# Designing a minibinder against a Burkholderiaceae KOW domain-containing protein

The target is a KOW domain-containing protein from Burkholderiaceae.

Target sequence: MQVNTFRTGDKVMVVAKDEFYAYIDGWRGRVGSRDGLPDGYVRVECVDEGIDKQFFVPCDQVALLVGR

Starting binder: SEKERSEEIKETVAEVIEEISEEYGGLTVEEVDEEIKEEMEEDIRRRVEKRLGLPAKVRVFKALSGGRPQVFALIKVQDGDNTVHSLLPIKLN

Structure prediction before any mutation:
């Protein structure tokens, strides 16, 4: 089982590894609250054309954006 | 607005998940096998698509949350160029 090492507020990018997430591959956002999430999932909060959106993404499909 | 539409979609999905929880609530997490997962996925997808008139994809899986095994539904509803994403527990025995 993958360990979720992300912290709330971390700058991240989606790095899709399957078709379910391909539509948001490369999207950037911030890690949201861990409340209620299954282990191994990250809440990724994004802004898309001025609209706040959230996605529930497996940890292995999320990458930390250092210095951003 | 897209925000209001997205919230309406999430609300409908939540209603479907409550209905699924009532229908399957007699099962324990351990009793949910692959056949039952597939049945739940198809049932959720059909209910969501019927009520919204929009395509949906559904994944049902087991995972720990707060140290407790649970069953979750991950629902992706396509509304034109907007994809609305929901992750909800299915309430079981």

All structures and effects on binding described here are computed predictions, not measurements.

## Step 1: K57R, F61Q, L74Y

With the binder swaps K57R, F61Q and L74Y, predicted binding is weaker. On the binder's first strand, position 57 remains peripheral, while Q61 trades a ring lying against target P38 and Y41 for a hydrogen bond to Y41. On the second strand, Y74 reaches beyond target F20 to Y21 and F56, hydrogen-bonding to the F56 backbone. Binder H85 loses its own hold there, so the tyrosine may merely displace a neighbor. The starting design remains the parent.

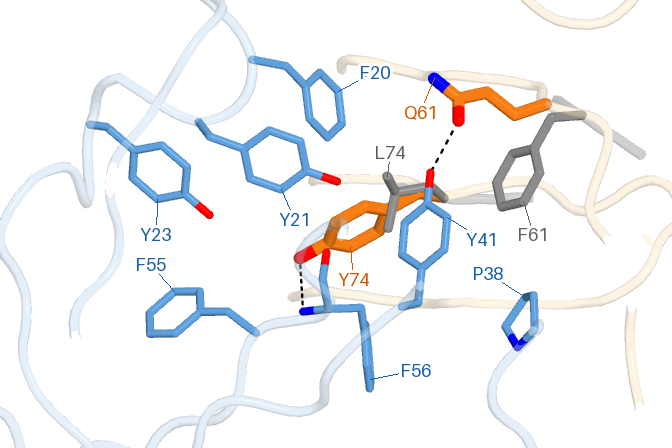
L74Y and F61Q near target F20, Y21, P38, Y41 and F56, with old side chains gray, new ones orange and target residues blue. Only one of the repeated predictions is pictured each time, with dashes for its possible hydrogen bonds; the discussion ignores those that don't recur across predictions.

## Step 2: R59Y, F72V

R59Y with F72V is strongly disfavored by the calculation. In the parent, R59 on the first strand rests against target F20, and F72 on the second covers target P38. The variant cannot be placed reliably, so its contacts offer no explanation, though valine would have less surface for covering the proline.

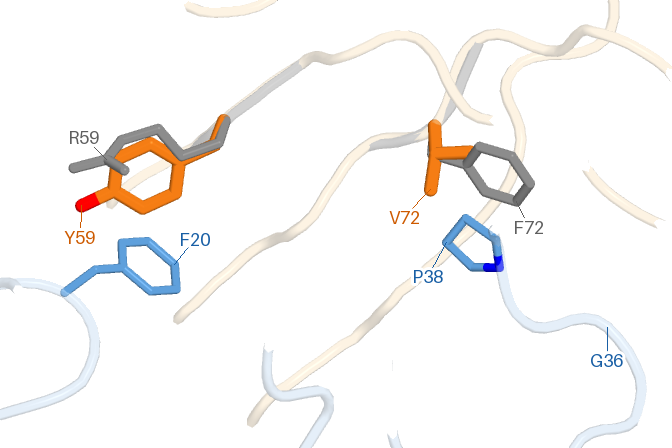
R59Y and F72V laid onto the parent's pose, beside target F20, G36 and P38.

## Step 3: E2K, F61A, F72R

The combination of E2K, F61A and F72R scores below the parent. E2, on the binder's first helix, pairs with target K53 while sitting near the like-charged D48, and lysine would reverse both relationships. The other swaps remove the rings around target P38. That could be costly, but the variant's position is too uncertain to tell.

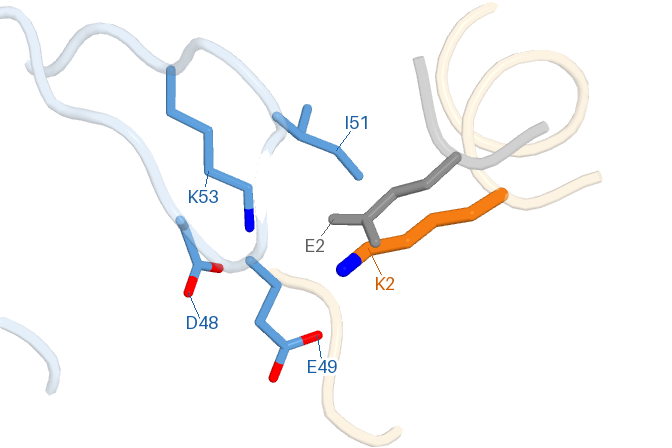
E2K with target D48, E49, I51 and K53.

## Step 4: F72A, H85Y

F72A and H85Y together come out far behind in the prediction. H85, on the third strand, sits among target F20, Y21, F55 and F56. Tyrosine may crowd that aromatic cluster while alanine uncovers target P38, but again no dependable pose is available to check.

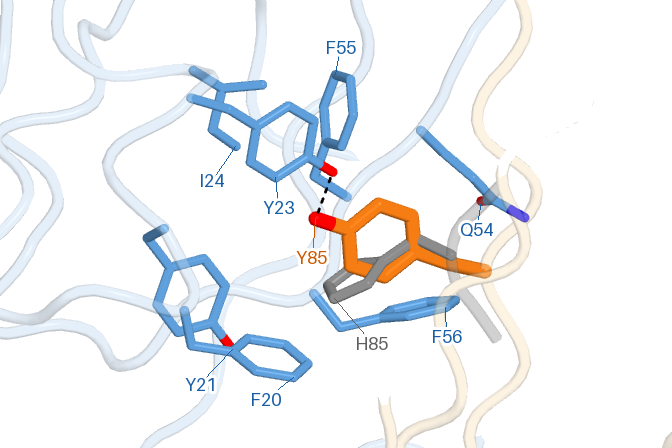
H85Y amid target F20, Y21, Y23, F55 and F56.

## Step 5: F72W, D81R

Predicted binding is stronger with F72W and D81R. The larger ring at 72 keeps target P38 and extends to L37. In a binder loop, D81 has no lasting partner, whereas R81 forms a salt bridge with target E49. Added nonpolar cover and a complementary charge are both plausible contributors. This variant becomes the parent.

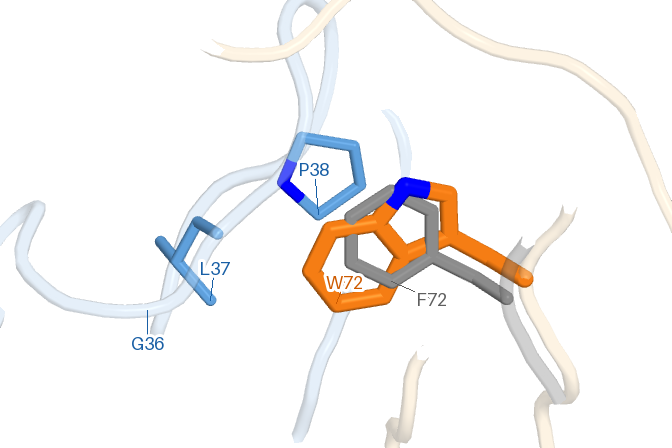
F72W beside target G36, L37 and P38.

## Step 6: E2R, S65A, N82G

E2R, S65A and N82G leave the prediction essentially unchanged. R2 still leans on target I51 but gives up the salt bridge to K53, and G82, on the third strand, drops its hydrogen bond to the same lysine. Position 65 only grazes the target either way, and binder W72 picks up target G36. The K53 links appear dispensable, unless the other changes compensate. The parent is kept.

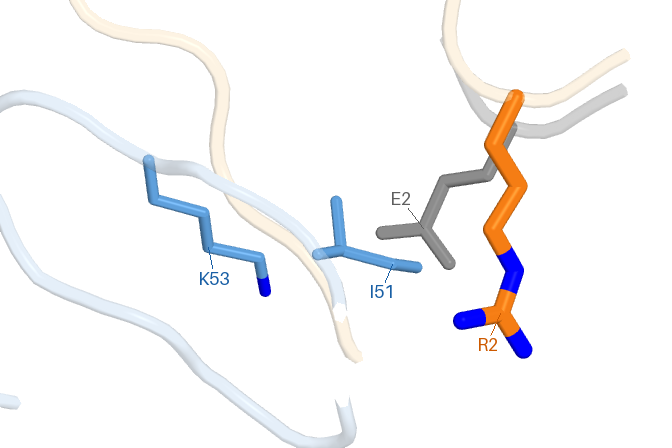
E2R next to target I51 and K53.

## Step 7: K76I, S86Y

The calculation disfavors K76I with S86Y. On the second strand, K76 lies along target F20 and Y23 and hydrogen-bonds to the F20 backbone. Isoleucine preserves the nonpolar contact but cannot make that bond, and Y86 merely brushes target F56, as the serine does. The missing bond may matter, although binder E2 also leaves the target and W72 slips off target L37.

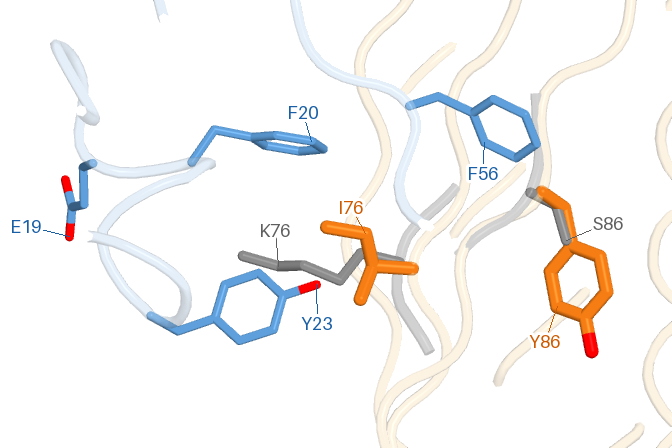
K76I and S86Y with target E19, F20, Y23 and F56.

## Step 8: W72I, T83W, H85W

Predicted binding is much weaker after W72I, T83W and H85W. I72 retains target P38 but loses L37. On the third strand, W83 meets only target Y23, as threonine does, while W85 adds target I24 to the aromatic cluster. Binder K76 loses target Y23, and E2 its salt bridge. The added bulk may disturb neighbors, though the smaller residue at 72 could also be responsible.

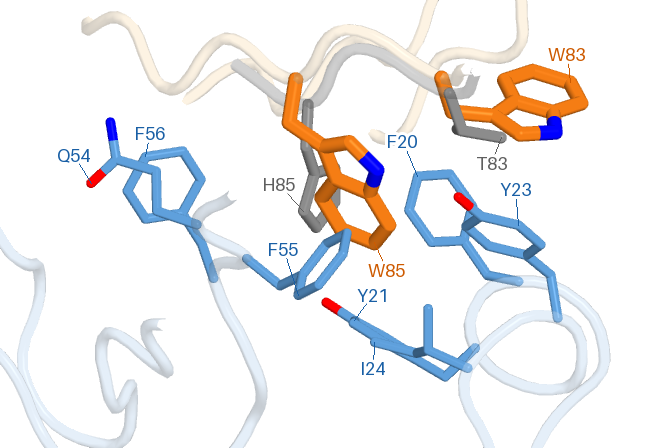
H85W and T83W against target F20, Y21, Y23, I24, F55 and F56.

## Step 9: A63I

A63I alone scores below the parent. This first-strand alanine faces target P38, and isoleucine reaches Y41 as well. However, binder F61 loses target P38, and binder L64 loses its backbone hydrogen bond with target D39, even as S65 gains contacts nearby. A small residue probably lets the strand lie close enough for that backbone pairing.

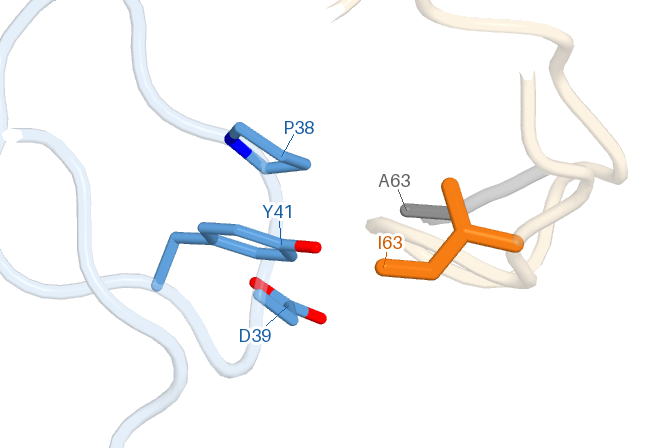
A63I beside target P38, D39 and Y41.

## Step 10: E2L, H85W

E2L paired with H85W comes out behind in the prediction. L2 keeps target I51 without the K53 salt bridge. W85 adds target I24 and Y23, hydrogen-bonding to the latter, but binder W72, K76 and N82 lose their links to target L37, Y23 and K53, respectively. Since step 6 tolerates losing the salt bridge, the tryptophan is the likelier cause.

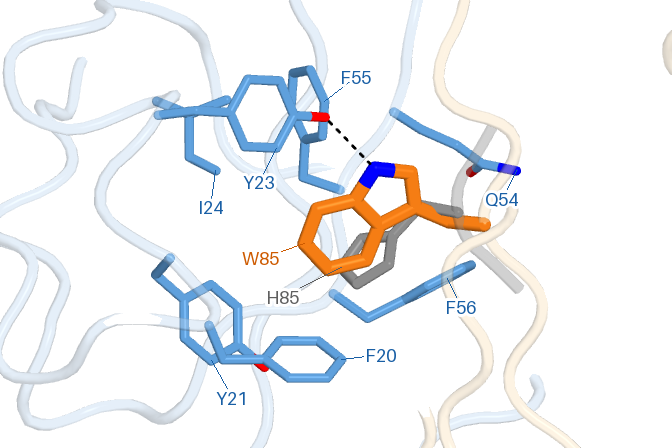
H85W surrounded by target F20, Y21, Y23, I24, F55 and F56.

## Step 11: W72V

On its own, W72V weakens predicted binding. Tryptophan spans target L37 and P38, whereas valine makes no persistent contact, and a new touch between binder L74 and target F56 does not make up for it. This isolates position 72 and suggests that a broad ring is valuable over the proline.

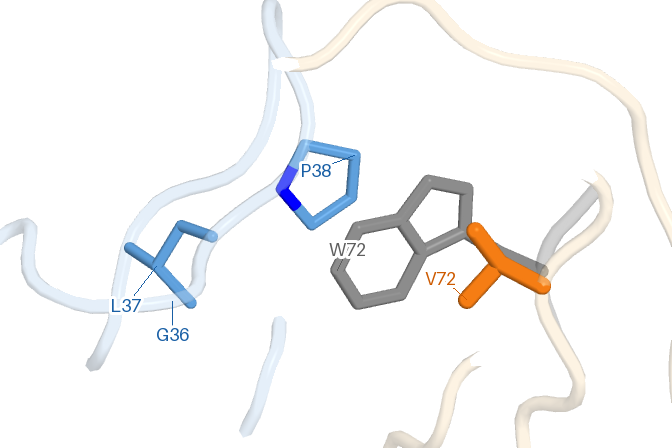
W72V with target G36, L37 and P38.

## Step 12: F61V, L64R, N82H

F61V, L64R and N82H are together favored by the calculation. V61 releases target P38 but keeps Y41, which binder L74 now also reaches. R64 preserves the backbone bond with target D39 and touches target M1. H82 retains the hydrogen bond to target K53 and also rests against that lysine. The gain cannot be assigned to one swap, and it comes despite binder E2 losing its salt bridge and W72 losing target L37. All three carry forward into the new parent.

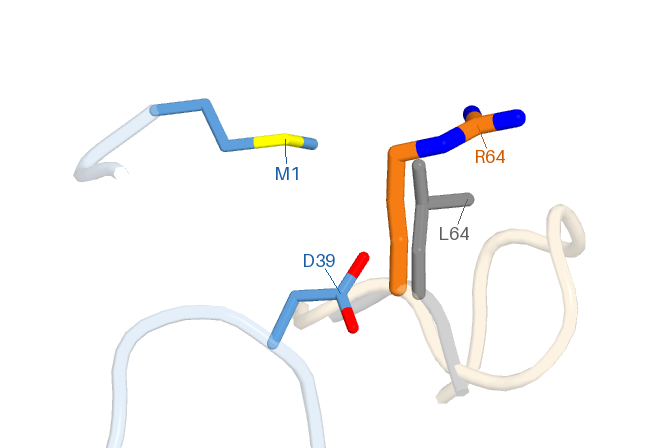
L64R near target M1 and D39.

## Step 13: V61M, H82N, S86A

The variant carrying V61M, H82N and S86A scores below its parent. M61 meets target Y41 just as valine does, and position 86 stays marginal. N82 keeps the hydrogen bond to target K53 but lacks the ring's close contact, and neighboring binder R81 loses its salt bridge with target E49. Histidine may therefore help to seat this loop, though it is not tested alone.

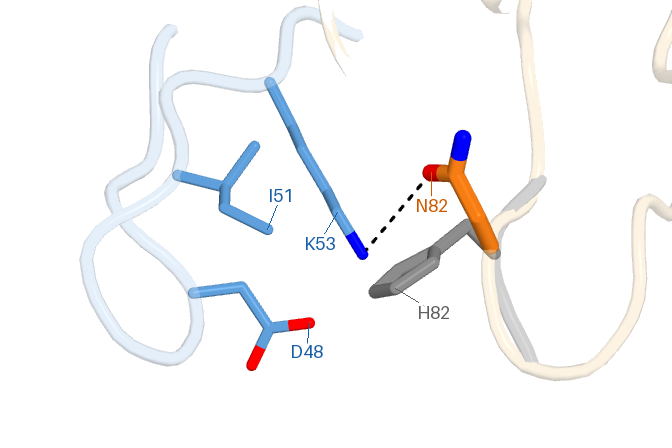
H82N beside target D48, I51 and K53.

## Step 14: K57L, K76Y, T83W

K57L, K76Y and T83W give weaker predicted binding. L57 gains contact with target F20, and W83 finds nothing beyond target Y23. Y76 keeps target F20 but loses both Y23 and the backbone hydrogen bond. As in step 7, the result is consistent with lysine suiting this spot by combining a nonpolar stem with a donor at its tip.

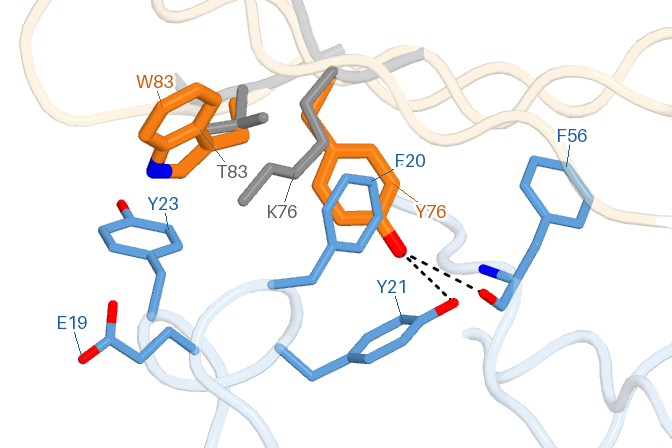
K76Y and T83W among target E19, F20, Y21, Y23 and F56.

## Step 15: K10F, R59T

The prediction puts K10F with R59T behind the parent. K10, on the first helix, only skims target Q54, and phenylalanine finds no stable partner. By now binder R59 forms a salt bridge with target D18 as well as lying against F20. Threonine keeps only F20, making the lost charge pair the most evident explanation.

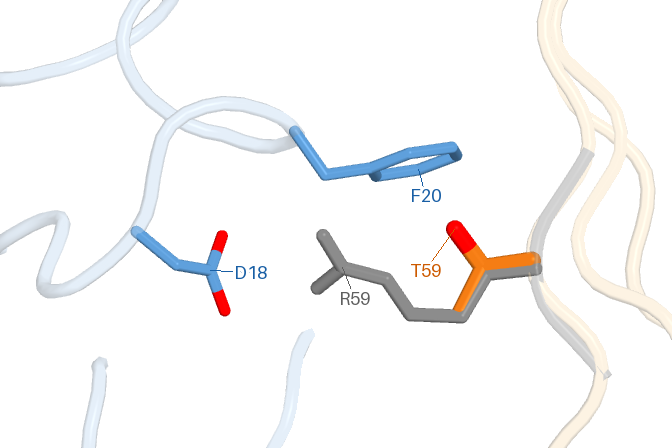
R59T with target D18 and F20.

## Step 16: H85A

H85A by itself strengthens predicted binding. Alanine gives up target Y21 and the hydrogen bond to the F56 backbone, yet still touches target F55 and F56. The contacts alone do not explain the gain. Perhaps the site is tight, or burying a polar ring costs more than its bond returns; either would fit the poorer predictions for variants with tyrosine or tryptophan here. A85 joins the parent.

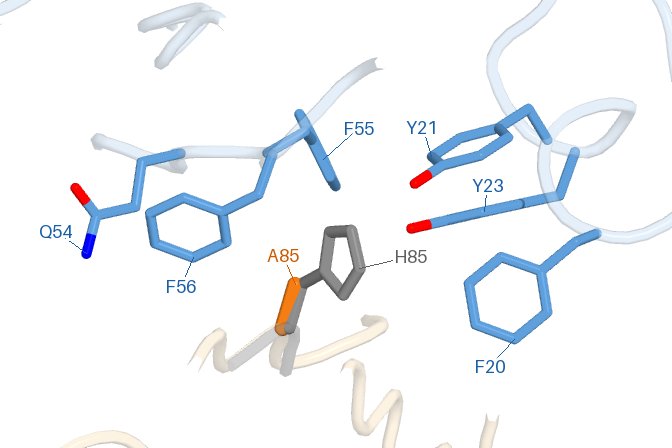
H85A amid target F20, Y21, F55 and F56.

## Step 17: L87R

L87R is heavily disfavored by the calculation. The third-strand leucine nestles among target P38, Y41 and F56. Arginine keeps only F56 of these, hydrogen-bonds to target Q54 and comes near the like-charged target R43. The binder shifts, breaking the R64 backbone bond with target D39 and taking W72 off target P38. A charge seems poorly suited to this nonpolar patch, and the leucine stays.

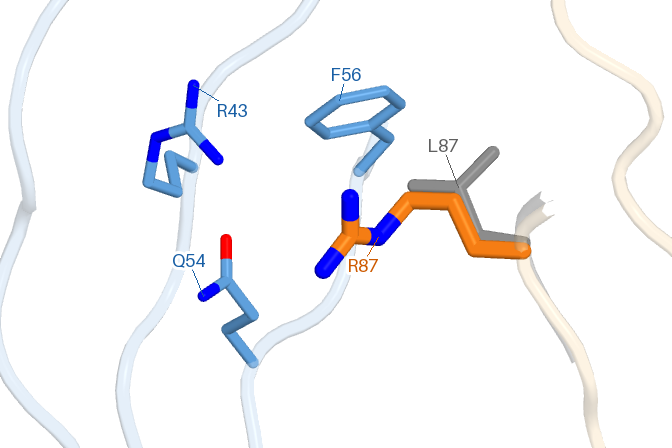
L87R with target R43, Q54 and F56, the old binder laid onto the new pose.

## What the target wants

The best design is that of step 16, carrying F61V, L64R, F72W, D81R, N82H and H85A. It scores far above the start, and its interface is predicted with confidence.

Final binder: SEKERSEEIKETVAEVIEEISEEYGGLTVEEVDEEIKEEMEEDIRRRVEKRLGLPAKVRVVKARSGGRPQVWALIKVQDGRHTVASLLPIKLN

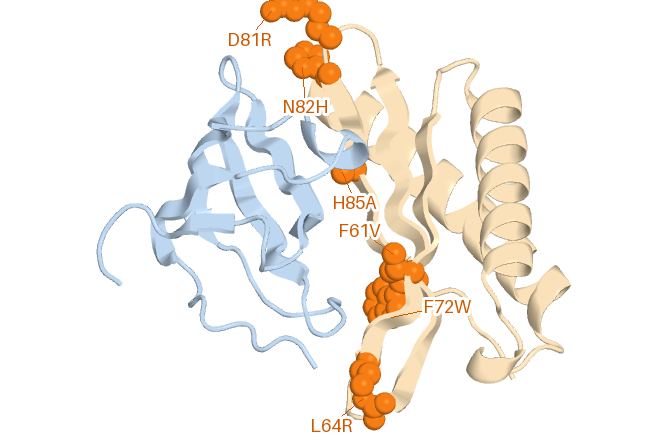
The final complex, with the target pale blue, the binder pale orange and side chains that differ from the start as orange spheres.

The predictions favor a nonpolar center on the binder's strands: a broad ring at 72 over target P38, leucine at 87 against target P38, Y41 and F56, and V61 and L74 beside target Y41. They prefer alanine at 63, where the strand's backbone pairs with target D39, and at 85, facing target F55 and F56.

Around that center, the favored designs have binder R59 paired with target D18, R81 with target E49, K76 bonded to the target F20 backbone and H82 against target K53. These preferences are less certain because they come from combined swaps.

The calculations argue against shrinking binder position 72, putting arginine at 87, or adding bulk at 63 and 85. At those last two positions, side chains that touch more of the target belong to designs with weaker predicted binding.